# Antibody Fv design review: a DUF4440 domain-containing protein

The binder covered a helix, the glycine- and proline-rich loop that follows it, and neighbouring strand and loop residues on a DUF4440 domain-containing protein from Nocardia. All structures and binding outcomes here were computed, not measured.

Target: MNNTALDLLTRYENAFNTNDADAMNALFWRDCSFVNFSGGLVTDRDELLAKQRFVFAPGGPLHEVDVEYQHEVTIELAPAIVQIVARQRTRDSVDPKHDPMHGVIILTVEFRDNDWRVRTGRNTPVSTG

Starting Fv: VH: QVQLQESGPGLVKPSETLSLTCTVSGFSAGSPLVHWVRQAPGKGLEWLGVIIDTGYDFYNTPFTSRLTISVDTSKNQFSLKLSSVTAADTAVYYCARLPPKDDFHWGQGTLVTVSS VL: EIVLTQSPDFQSVTPKEKVTITCRASQSVIYYLHWYQQKPDQSPKLLIKHASTLASGIPSRFSGSGSGTDFTLTINSLEAEDAATYYCQQYIEPPVTFGQGTKLEIK

HC and LC mark the binder's heavy and light chains, each numbered sequentially rather than by an antibody scheme. Residues without a chain label belong to the target.

## Step 1: HC position 33

Changing HC leucine 33 to methionine gave a binder predicted to outperform the start. In CDR-H1, leucine had rested against Gly59, while methionine also reached Phe54. Its longer, flexible side chain probably suited that aromatic ring. This design became the current lead.

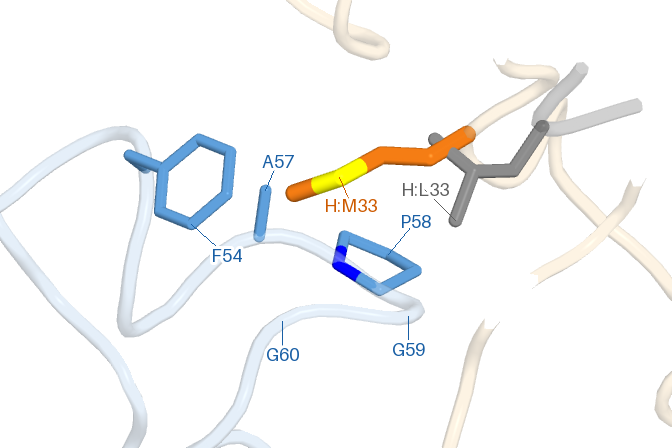
HC leucine 33 (gray) to methionine (orange), with target Phe54 and Gly59 in blue. Only one of the repeated predictions is pictured each time, with dashes for its possible hydrogen bonds; the description keeps to bonds found in a majority of the models.

## Step 2: HC position 56, LC position 91

The modelled effect of HC tyrosine 56 to tryptophan with LC tyrosine 91 to phenylalanine was weaker binding. Tryptophan added packing against Leu49 and Ala50 but lost the hydrogen bond to Arg53. Phenylalanine lost the bond to the Gly59 backbone and the contact with Gly60. Either missing hydroxyl could have mattered.

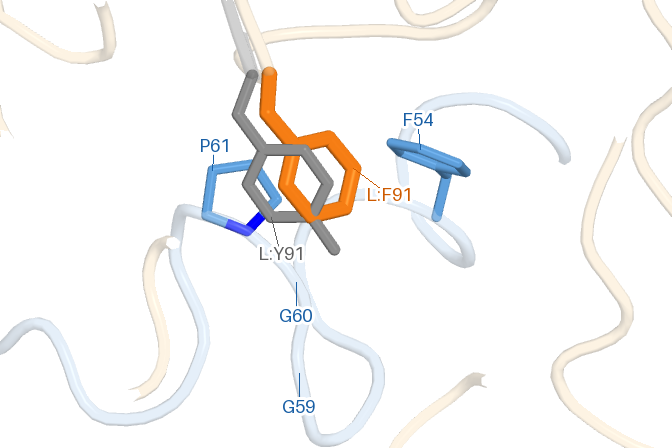
LC tyrosine 91 to phenylalanine, beside Phe54, Gly59 and Pro61.

## Step 3: HC positions 99 and 101

With HC proline 99 to aspartate and HC lysine 101 to serine applied, predicted binding was maintained, and the current lead stayed. Within CDR-H3, aspartate gained contact with Gly59, while serine gave up lysine's salt bridge to Glu64. These changes may have been minor or offsetting.

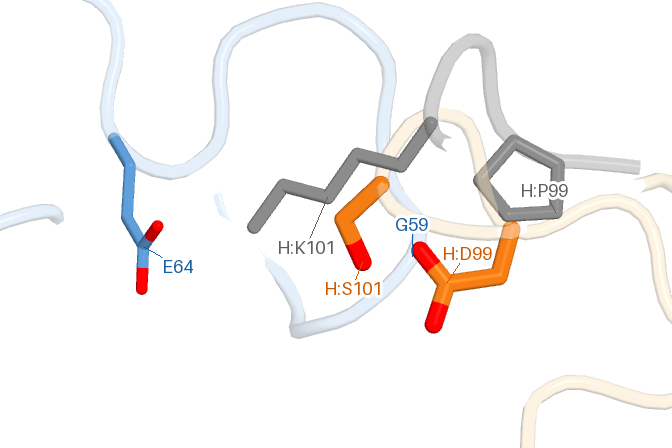
HC proline 99 to aspartate and HC lysine 101 to serine, with Gly59 and Glu64.

## Step 4: HC position 33, LC position 93

HC methionine 33 to tyrosine was assessed with LC glutamate 93 to serine; the modelled binder underperformed the current lead. Tyrosine lay against Pro58 and Gly59, losing Phe54. Glutamate had only grazed the target in this lead, and serine did likewise. Losing Phe54 was a plausible cause, though neither edit was isolated.

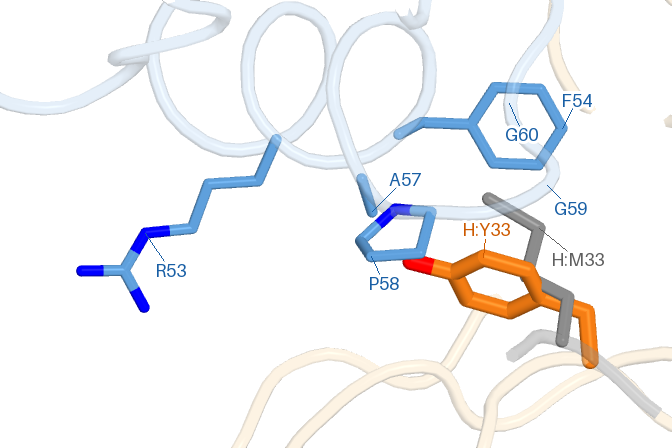
HC methionine 33 to tyrosine, near Phe54, Pro58 and Gly59.

## Step 5: HC positions 53 and 58

HC aspartate 53 to proline with HC phenylalanine 58 to tyrosine left computed binding about as it was. In CDR-H2, proline loosened the Pro58 contact, and tyrosine kept Ala50 but left Phe54. HC His35 and HC Val50 met that ring instead, perhaps compensating. Neither edit was kept.

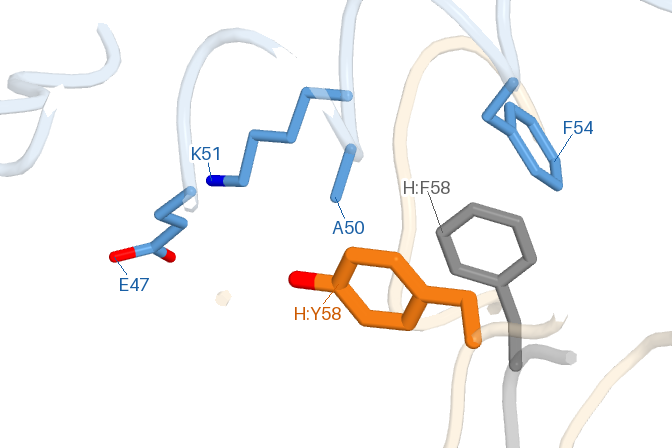
HC phenylalanine 58 to tyrosine, with Glu47, Ala50 and Phe54.

## Step 6: HC positions 52 and 99

With HC isoleucine 52 to phenylalanine and HC proline 99 to asparagine, binding was expected to hold steady. Phenylalanine traded Arg53 for Phe54 while keeping Ala57, asparagine reached Gly59, and HC Asp53 lost Pro58. The exchange appeared roughly even, and the current lead stood.

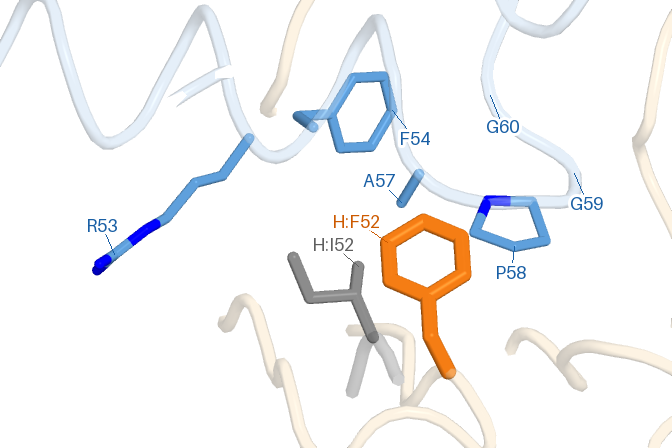
HC isoleucine 52 to phenylalanine, near Arg53, Phe54 and Ala57.

## Step 7: HC positions 58 and 100

HC phenylalanine 58 to tyrosine was assessed with HC proline 100 to asparagine; the binder was predicted to outperform the current lead. Tyrosine left Phe54, kept Ala50 and hydrogen-bonded to Glu47, while HC His35, HC Val50 and HC Ile52 closed around Phe54.

Where proline had made no lasting contact, asparagine met Gly59 and bonded to the Gly60 backbone. Glycines leave their backbone accessible, which may have suited an amide. Step 5 hinted that tyrosine alone was insufficient, but a second edit clouded that comparison. Both edits entered the current lead.

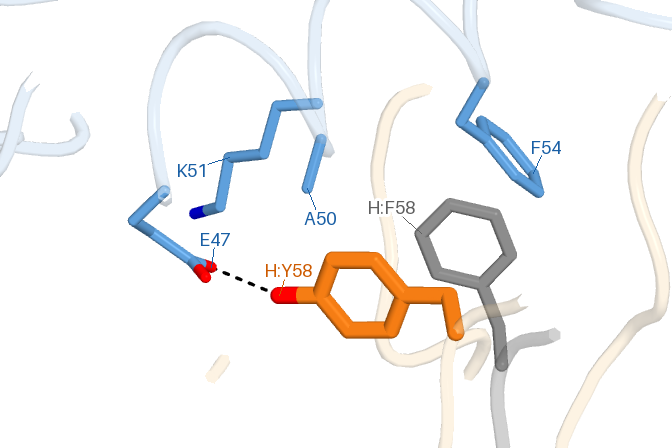
HC phenylalanine 58 to tyrosine, beside Glu47, Ala50 and Phe54.

## Step 8: HC position 100, LC position 92

HC asparagine 100 to serine with LC isoleucine 92 to glutamine weakened predicted binding. Glutamine sat against Ser38 as isoleucine had. Serine, possibly too short, lost the Gly60 bond and only brushed Gly59. LC Tyr91 also let go of Phe54 and Gly59, and LC Gln27 of Ser38.

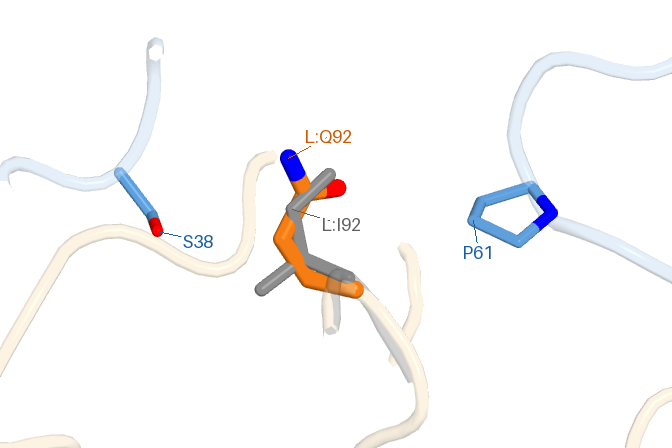
LC isoleucine 92 to glutamine, with Ser38 and Pro61.

## Step 9: LC position 93

With LC glutamate 93 to aspartate applied, modelled binding was maintained. The shorter CDR-L3 acid lost the hydrogen bond to Ser38 but retained the one to Asn36 and the salt bridge to Lys51, which apparently sufficed. The current lead kept glutamate.

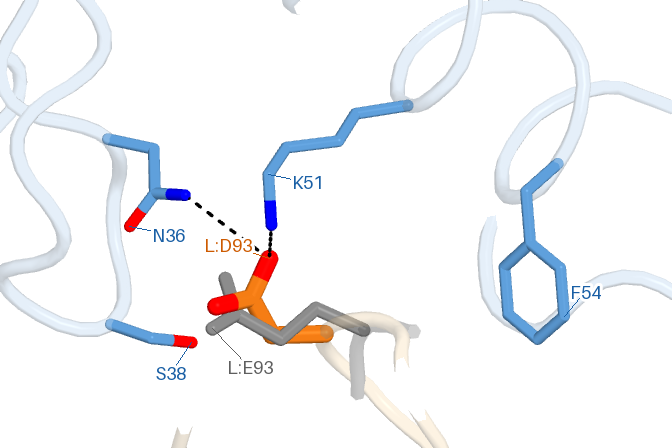
LC glutamate 93 to aspartate, facing Asn36, Ser38 and Lys51.

## Step 10: LC position 93

LC glutamate 93 to asparagine gave a binder expected to underperform the current lead. The bonds to Asn36, Ser38 and Lys51 faded to glancing contacts. Since the similarly sized aspartate had been tolerated, the missing negative charge was the likely cause.

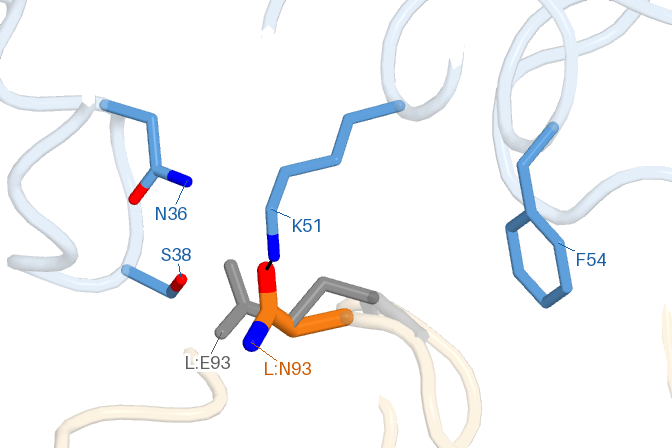
LC glutamate 93 to asparagine, facing Asn36, Ser38 and Lys51.

## Step 11: HC positions 32 and 99

HC proline 32 to threonine with HC proline 99 to aspartate left predicted binding about the same. Neither proline had steadily engaged the target; threonine skimmed Pro58 and Gly59, and aspartate met Gly59. Hydrogen bonds formed elsewhere to the Pro58 and Pro61 backbones, perhaps offset by HC Tyr58 leaving Glu47. Neither edit was kept.

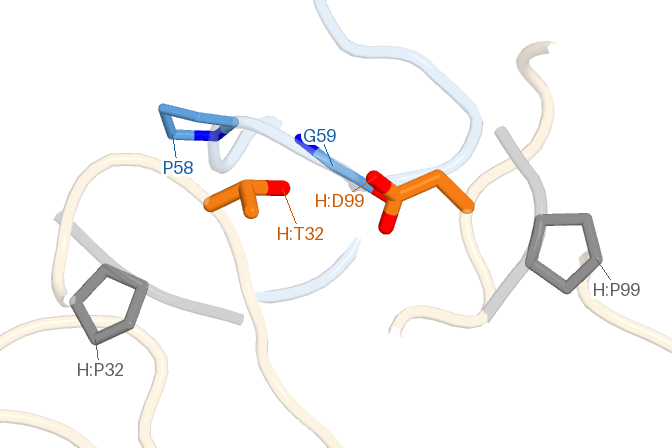
HC proline 32 to threonine and HC proline 99 to aspartate, with Pro58 and Gly59.

## Step 12: HC position 33

With HC methionine 33 to leucine applied, computed binding was reduced. The reversion kept Gly59 and lost Phe54, mirroring step 1 and supporting the idea that methionine's reach mattered.

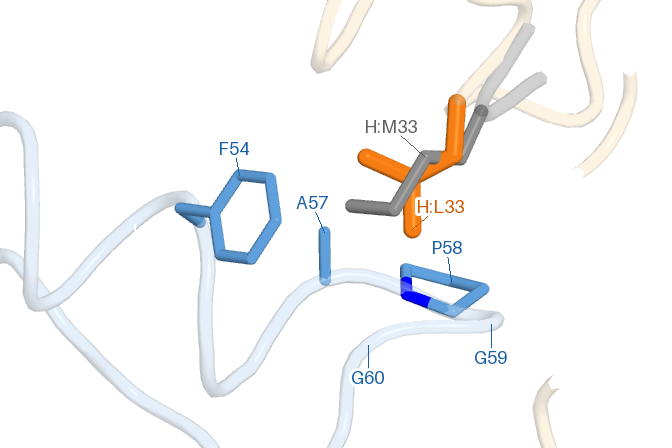
HC methionine 33 to leucine, near Phe54 and Gly59.

## Step 13: HC position 52, LC position 94

HC isoleucine 52 to leucine was assessed with LC proline 94 to threonine; the modelled binder performed like the current lead, which stayed. Leucine preserved packing against Arg53 and Phe54 and added Ala57, while threonine kept Phe54 but lost Lys51. HC Tyr58 moved its hydrogen bond from Glu47 to the Ala50 backbone. Keeping Phe54 covered may have explained the tolerance.

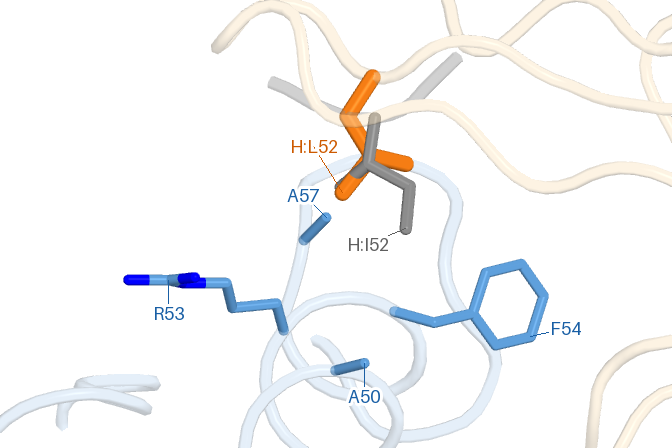
HC isoleucine 52 to leucine, beside Arg53, Phe54 and Ala57.

## Step 14: HC position 52, LC position 94

The predicted effect of HC isoleucine 52 to glutamine with LC proline 94 to glutamate was far weaker binding. Glutamine left Arg53 and Phe54 for Ala57, and HC His35 and HC Val50 also lost Phe54. Glutamate kept Phe54 but not Lys51. Long polar side chains probably suited the ring's surroundings poorly, though either edit could have dominated.

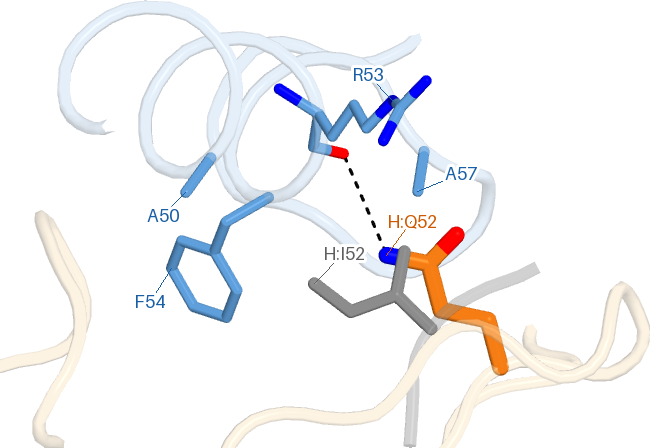
HC isoleucine 52 to glutamine, beside Arg53, Phe54 and Ala57.

## Step 15: HC position 33

With HC methionine 33 to threonine, binding was expected to fall. Threonine lost Phe54 and Gly59 and merely grazed Pro58, while HC Asn100 and LC Tyr91 lost their bonds to the loop backbone. It seemed too short to span helix and loop.

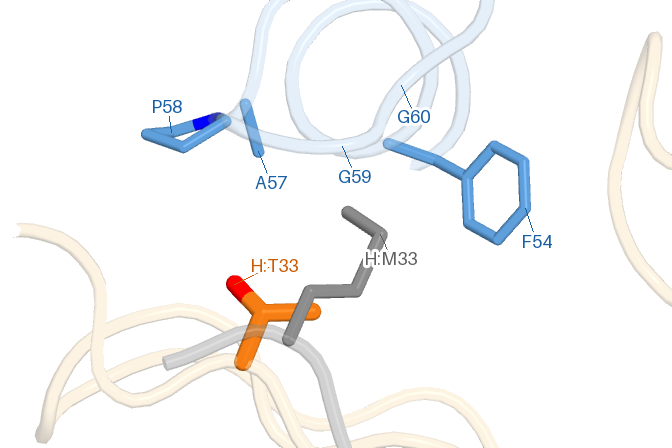
HC methionine 33 to threonine, near Phe54, Pro58 and Gly59.

## Step 16: HC positions 58 and 100

HC tyrosine 58 to lysine was assessed with HC asparagine 100 to phenylalanine; predicted binding fell far below the current lead's. Lysine lost Glu47 and Ala50 and found no stable partner. Phenylalanine lay against Gly59 and His63 but could not replace the hydrogen bond to Gly60. Both losses may have contributed.

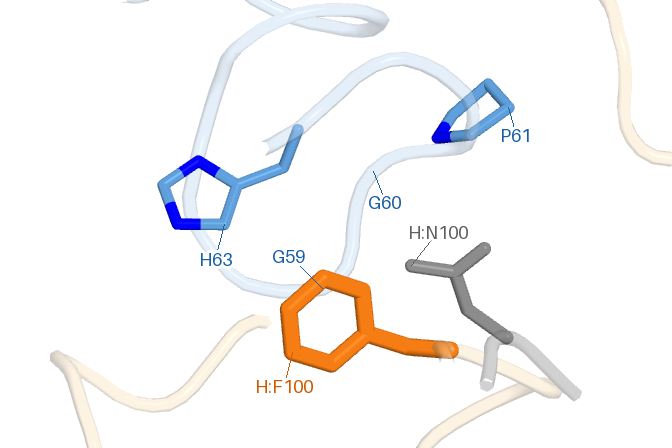
HC asparagine 100 to phenylalanine, with Gly59, Gly60 and His63.

## Final design and target preferences

The best design came from step 7 and was predicted to bind far better than the start. It carried HC leucine 33 to methionine, HC phenylalanine 58 to tyrosine and HC proline 100 to asparagine.

Final Fv: VH: QVQLQESGPGLVKPSETLSLTCTVSGFSAGSPMVHWVRQAPGKGLEWLGVIIDTGYDYYNTPFTSRLTISVDTSKNQFSLKLSSVTAADTAVYYCARLPNKDDFHWGQGTLVTVSS VL: EIVLTQSPDFQSVTPKEKVTITCRASQSVIYYLHWYQQKPDQSPKLLIKHASTLASGIPSRFSGSGSGTDFTLTINSLEAEDAATYYCQQYIEPPVTFGQGTKLEIK

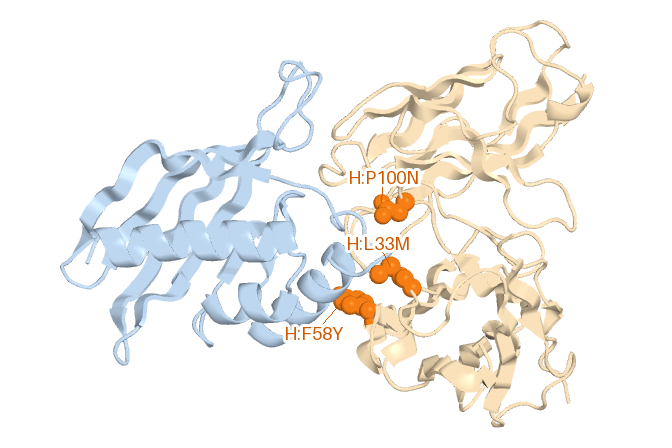
The final complex, with the target pale blue, the binder pale orange and the changed side chains as orange spheres.

The predictions favored a largely nonpolar enclosure for Phe54. Methionine at HC 33 had the clearest support, spanning that ring and Gly59, with isoleucine or leucine at HC 52 alongside. They also favored an acid of either length at LC 93, facing Lys51 and Asn36.

Paired edits suggested, less firmly, a preference for hydrogen bonds to the loop backbone from HC Asn100 and LC Tyr91, and for tyrosines at HC 56 and HC 58 along the helix, although the bond to Glu47 appeared replaceable.

The predictions argued against leucine or threonine at HC 33 and against neutralizing LC 93. The combinations most worth avoiding were glutamine at HC 52 with glutamate at LC 94, and lysine at HC 58 with phenylalanine at HC 100.